Q: The target is a bacterial dinitrogenase iron-molybdenum cofactor biosynthesis domain-containing protein: MILIPVELDEKTIAKGFRKAPMFVFIDPDTGIVVQENHFKKDKSALFFENFQKYDVDTLYVKGLGYKTYLKLQELGIKVSLIPEDVEFYTYIDPNELILLTDDNAEIYCTMGHHNKEDK

The starting design is a 64-residue minibinder: NPGARRVRLPRSASPRARAALRRLHRAGVRVIMVVRPDEIVLERQNEDEASRRLYARMVRELRQ

Folding the sequences together gives this model.
């Protein structure tokens, strides 16, 4: 199941992950479900304790912190970056995403360090 | 309106709506479901007549 963080408008891709107001779930069984991020106010440990109860294997985001990436890797969750010019989640092209790996993640997660710390 | 692309249902219909969406998804009918505190909103994405008919049947069943 794929997760995409979005804004309160239920459409605009959020700039971060953990504090995004809404989540889009792309489920192979039921299609697309949009709902509130119930954990957006949780501190990191509690957030991930609750989050791992979802059956998410893939995250598409505009940005996240490197510590958050390492935690997602520990949970077996793949992370891909959405290009900055893609505004709405319905416009995401999977072929244009950048898969984060151990070789590139520290660079990509720290490029927006002054703008995207621990998102 | 049984032909509406976008419909609102009580939040309590969410489990039944999810089950119905599985059947529609297998038939190639794309539906976005938005879960809000008091309601769910379903929006059919396909515009073809077969999809519209299957979706309308599903909405009628959910409202019963």

Where do they meet?

A: The structures and binding effects here are all computed, not measured. The binder's second strand pairs with a target strand, with binder M33 and V35 making backbone hydrogen bonds to the stretch from target I32 to V34. Binder I32 and V34 pack against their namesakes on the target, and binder R36 forms a salt bridge with target E10. From the binder's first helix, R22 and H25 cover target P28 to G31.

Q: How does a mutant with V to S at position 35 and R to K at position 36 bind compared with the start?

A: It is predicted to bind far more weakly. It has no reliable modelled placement, so the fate of the backbone bond to target V34 and the bridge to target E10 is unknown. Serine favors strands less than valine, and lysine is shorter than arginine, so either could be responsible.

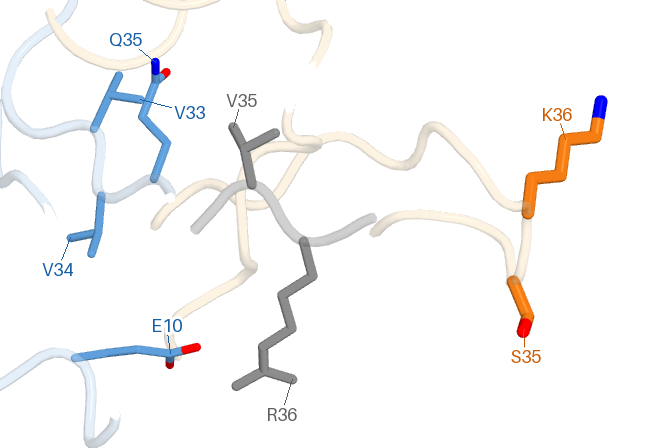
V to S at 35 and R to K at 36, overlaid on the earlier pose, with old side chains gray, new ones orange, and target E10, V33, V34 and Q35 blue. The close-ups each come from a single predicted structure, whose polar contacts are dashed; the text counts only contacts that most of the models share.

Q: Where do H to K at position 25 and V to R at position 34 leave the design?

A: Far behind the working design, still the starting sequence, in predicted binding. Binder H25 normally hydrogen-bonds to the backbone of target P28, while binder V34 rests against target E10 and V34. Long, charged replacements may disturb both patches, but the mutant's position is too uncertain to tell.

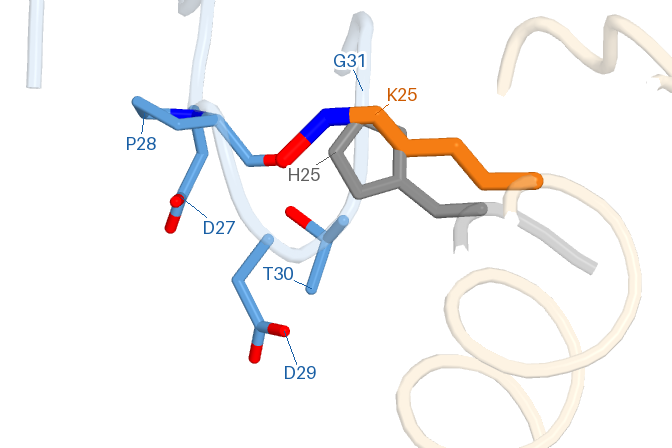
H to K at 25, beside target D27 through G31.

Q: Should I expect L to I at position 21 with V to R at position 34 to change binding?

A: Expect a large change for the worse. Binder L21, in the first helix, only grazes target D29 and T30, and the mutant finds no convincing arrangement on the target. Arginine at 34 is shared with the previous mutant, making it a suspect without isolating it.

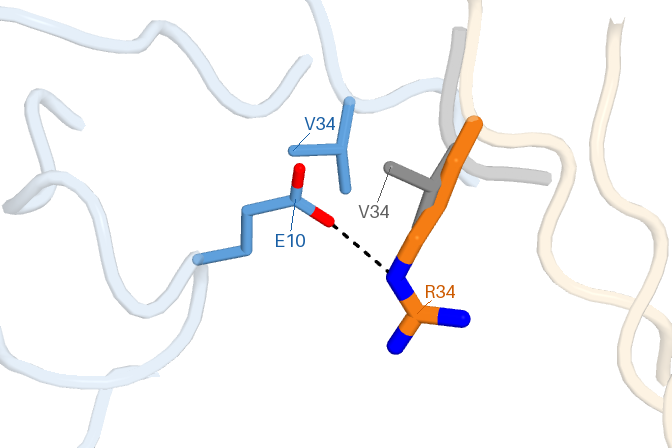
V to R at 34, with target E10 and V34.

Q: Describe binding with R to K at position 22 and V to W at position 31.

A: It is predicted to be much weaker, with no dependable complex. In the working design, R22 lies against target T30, and V31 brushes target I32. A bulky tryptophan might crowd the strand pairing, though the lysine could also contribute.

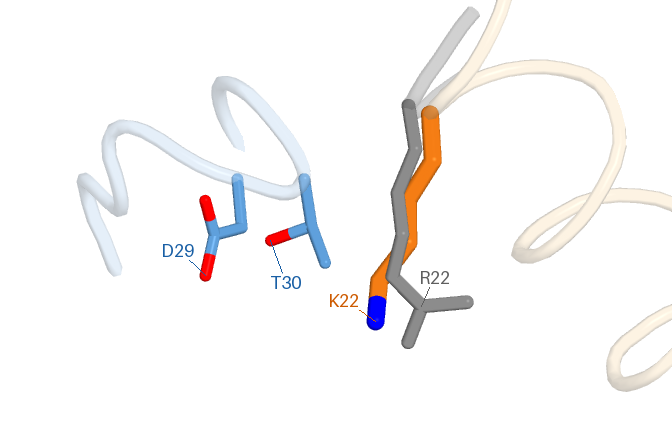
R to K at 22, near target D29 and T30.

Q: Where does V to R at position 34 stand on its own?

A: Behind the working design, as computed. The arginine gains a salt bridge with target E10 but loses the packing against target V34, which suggests valine's snug nonpolar contact is worth more. The drop is smaller than in either pair containing this mutation, so its partners probably add harm.

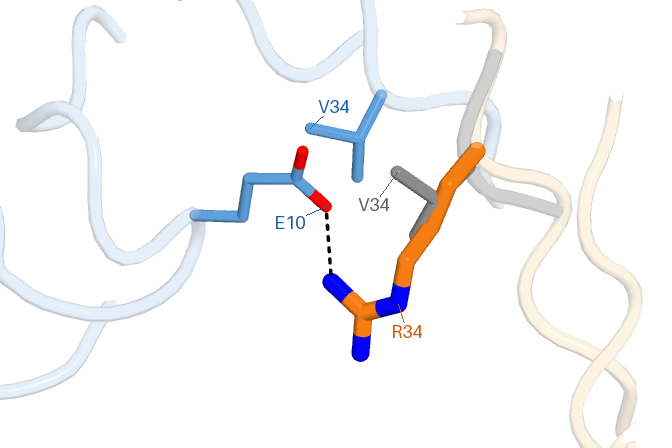
V to R at 34, beside target E10 and V34.

Q: Would H to K at position 25 with Q to E at position 45 leave binding intact?

A: No, predicted binding becomes far worse, and the mutant cannot be placed with confidence. Binder Q45 sits in a loop without lasting target contact. Suspicion therefore falls on losing the histidine's fit against target P28, D29 and G31, although the effects are not separated.

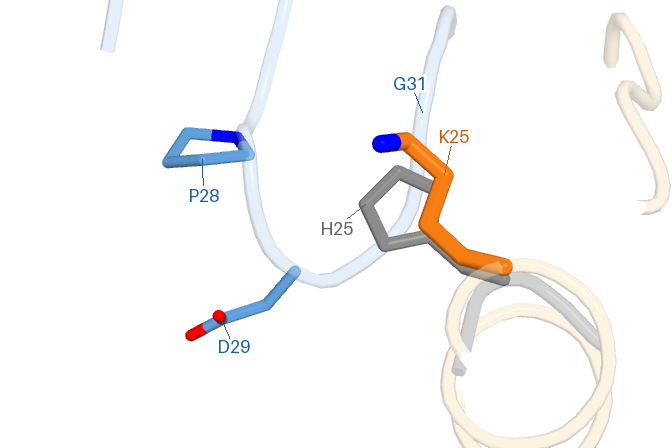
H to K at 25, with target P28, D29 and G31.

Q: How does the mutant with H to R at position 25 bind?

A: More weakly than the working design, by prediction. Arginine keeps the hydrogen bond to target P28 and the contact with D29, but stops packing against P28 and G31. A compact side chain may suit this turn better than a long one.

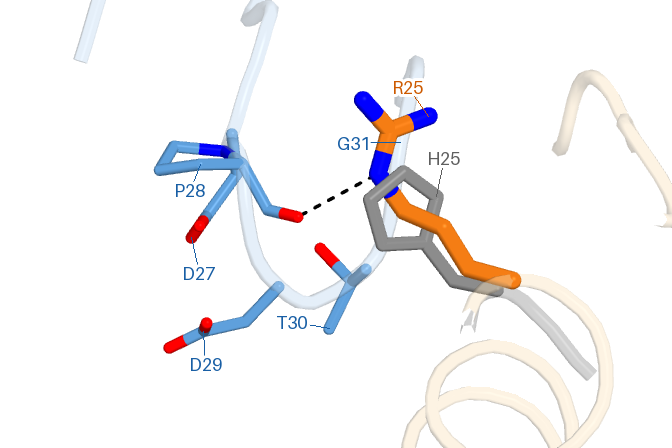
H to R at 25, alongside target D27 through G31.

Q: Where does M to V at position 33 stand?

A: Behind the working design in predicted binding. Valine keeps the backbone hydrogen bonds to target I32 and V34 and still touches target V33, so the contacts alone do not explain the drop. The longer, more flexible methionine may cover that surface more fully.

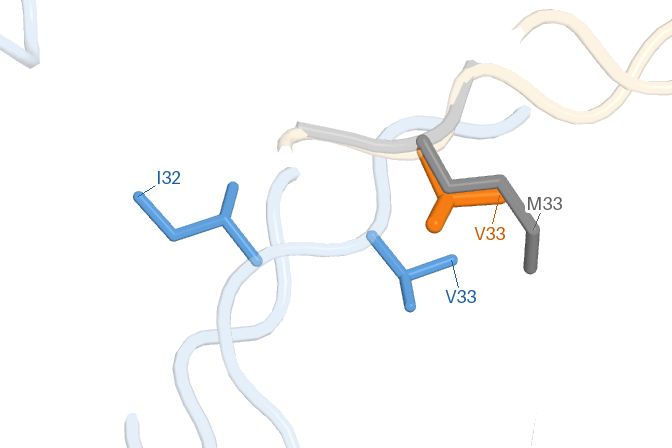
M to V at 33, with target I32 and V33.

Q: Should I expect L to N at position 21 with I to F at position 32 to alter binding?

A: Yes, it is predicted to become far worse, with no trustworthy placement. Binder I32 normally meets target I32, and an aromatic ring may not fit there. Asparagine also puts a polar group with little liking for helices in place of leucine. Either could explain the loss.

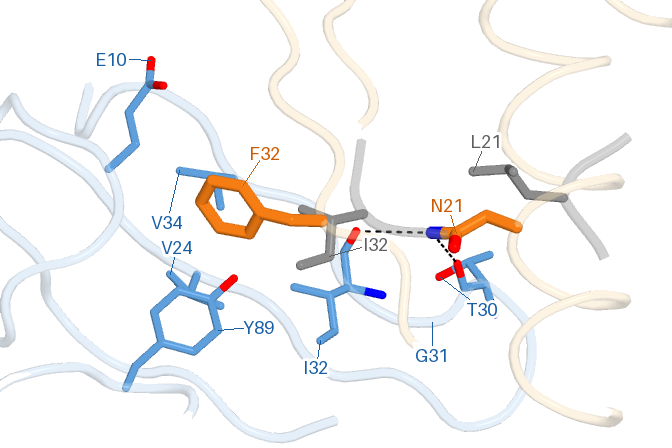
I to F at 32 and L to N at 21, with target E10, V24, T30, G31, I32, V34 and Y89.

Q: How does the mutant with V to F at position 34 bind?

A: Far more weakly than the working design, as modelled. Valine fits against target E10 and V34, whereas the phenylalanine mutant has no clear bound position. Taken with the arginine result, this suggests that size matters at this strand position and that being nonpolar is not enough.

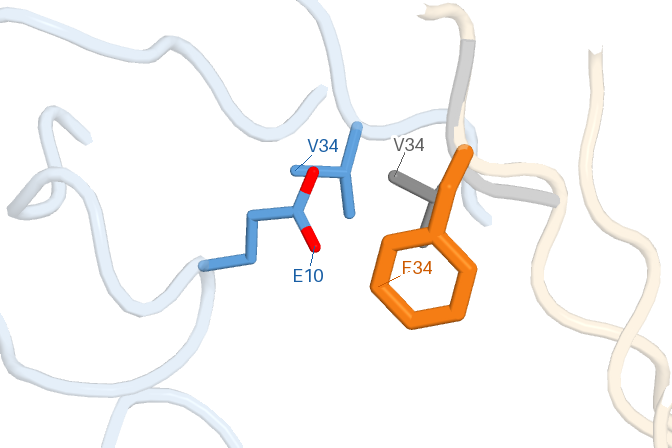
V to F at 34, beside target E10 and V34.

Q: Where does S to E at position 14 leave the design?

A: Ahead in predicted binding, so this mutant becomes the working design. Neither serine nor glutamate makes a lasting target contact here, so the contacts offer no explanation. Position 14 is near the start of the first helix, where a negative charge may stabilize the helix and help indirectly.

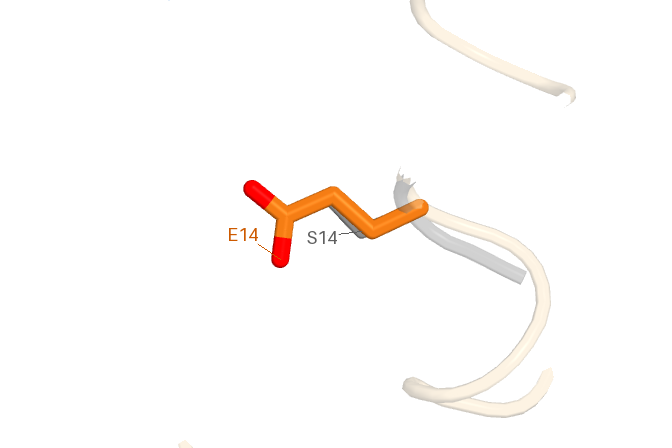
S to E at 14, with no target residue near enough to draw.

Q: With E14 in place, would H to N at position 25 leave binding intact or change it?

A: It is predicted to stay about the same, and the working design keeps histidine. There, H25 bonds to the backbone of target P28 and lies against target P28, D29 and T30. Asparagine gives up that packing but bonds to the backbones of both P28 and D29, while binder R22 gains a contact with target D29. The gains and losses appear to cancel.

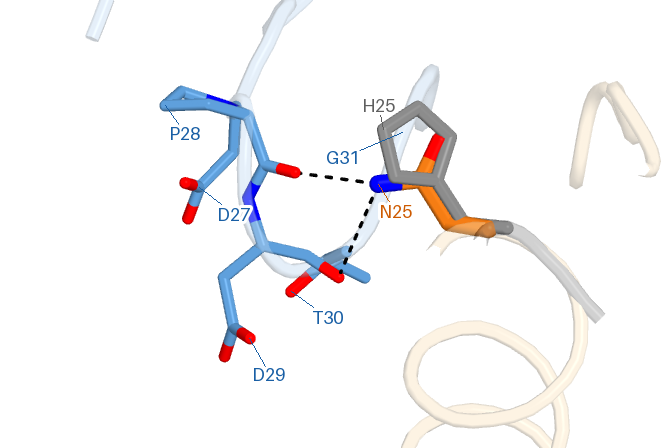
H to N at 25, beside target D27 through G31.

Q: Describe binding with H to R at position 25 and V to R at position 34 together.

A: It is computed to be far weaker than for the working design. Binder R25 keeps the bond to target P28 but packs only against D29. Binder R34 again bridges to target E10 while losing touch with target V34. Each mutation alone sets the starting design back, and their costs seem to accumulate.

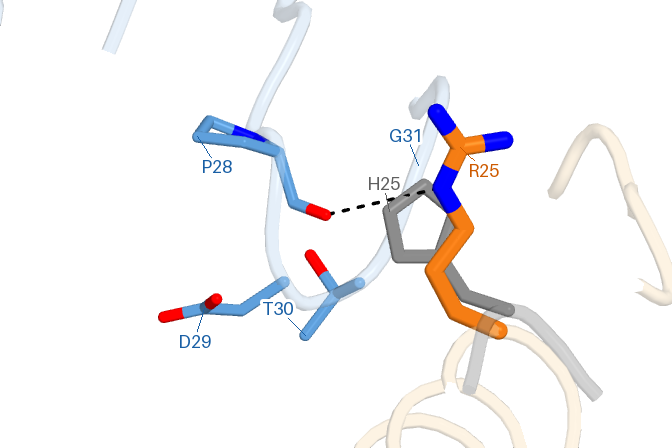
H to R at 25, with target P28 through G31.

Q: Where does L to I at position 21 stand by itself?

A: Far behind the working design, by prediction. Leucine lightly touches target T30 and V33, while isoleucine reaches only T30, and binder H25 also loses its packing against T30. These are small changes for so large a drop. Isoleucine branches next to the backbone, which may strain the helix or shift how it sits against the target.

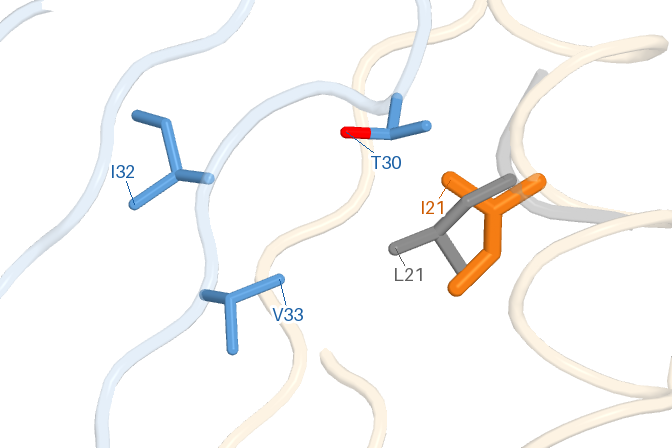
L to I at 21, near target T30, I32 and V33.

Q: Should I expect R to V at position 18 with R to I at position 22 to change binding?

A: Expect a change for the worse. Binder R18 skims target T30, V33 and Q35, but the shorter valine reaches only T30. Isoleucine at 22 rests against target T30 just as arginine does. The cost could come from lost reach, lost positive charge near an acidic loop, or two branched residues that suit helices less well. Neither mutation can be singled out.

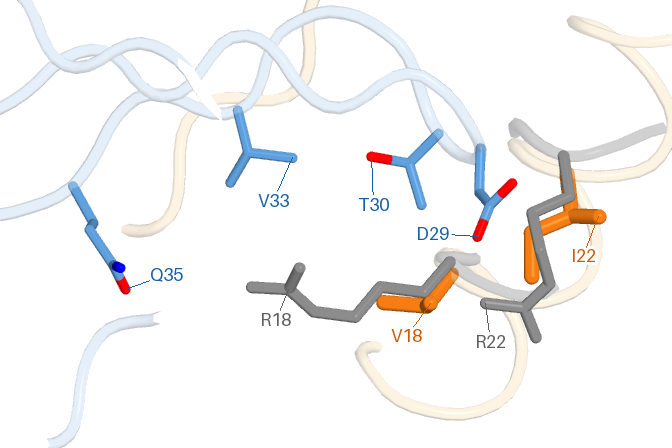
R to I at 22 and R to V at 18, with target D29, T30, V33 and Q35.

Q: How does the mutant with L to M at position 24 and R to E at position 60 bind?

A: It is predicted to bind more tightly, and both mutations join the working design. Position 24 is in the first helix and position 60 in the second, and neither holds a steady target contact before or after. Any benefit is presumably indirect, perhaps through the binder's own packing or charge balance, and cannot be assigned to one mutation.

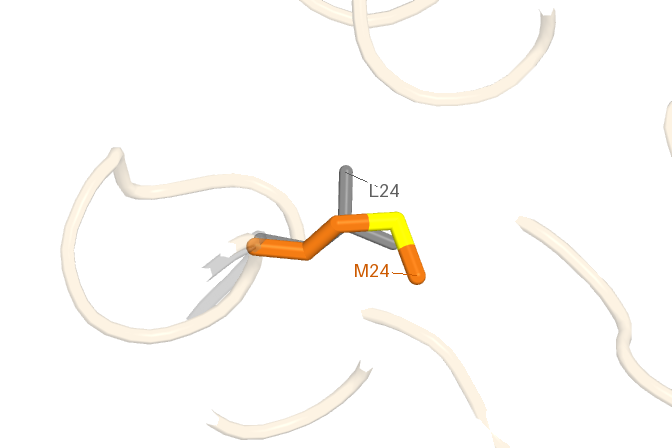
L to M at 24, with no target residue near enough to draw.

Q: Which design comes out best overall?

A: The one carrying S to E at position 14, L to M at position 24 and R to E at position 60: NPGARRVRLPRSAEPRARAALRRMHRAGVRVIMVVRPDEIVLERQNEDEASRRLYARMVEELRQ

It is predicted to bind far better than the start, with a confidently modelled interface. The main starting contacts remain. In addition, binder R18 hydrogen-bonds to target Q35, binder V35 packs against that same glutamine, and binder H25 reaches target T30.

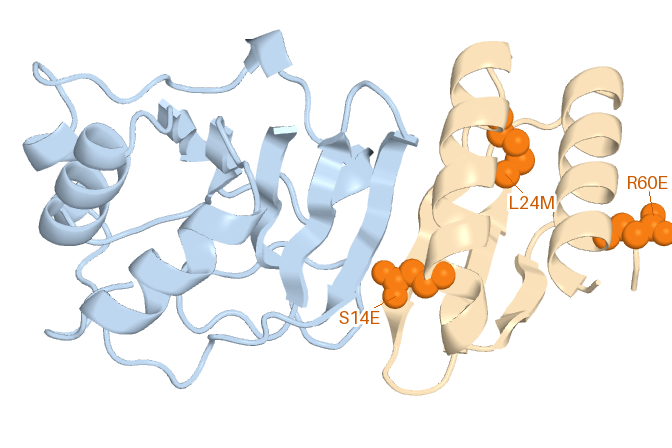
The whole final complex, with the target pale blue, the binder pale orange, and the side chains that differ from the start as orange spheres.

Q: What does this target want from a binder?

A: The predictions favor a strand that pairs with target I32 to V34 through the backbone of binder positions 33 and 35. Methionine is preferred to valine at 33, and a small nonpolar valine to arginine or phenylalanine at 34. Binder I32, V35 and R36, with its bridge to target E10, look worth keeping, though their replacements appear only in double mutants.

On the helix, the predictions favor a compact hydrogen-bond donor at 25, either histidine or asparagine, and leucine at 21. Arginine at 18 and 22 is favored too, again on paired evidence. They argue against long positive side chains at 25, isoleucine at 21, and trading the packing at 34 for a salt bridge. The predicted gains come from leaving the contact residues in place and changing helix positions that make no lasting contact with the target.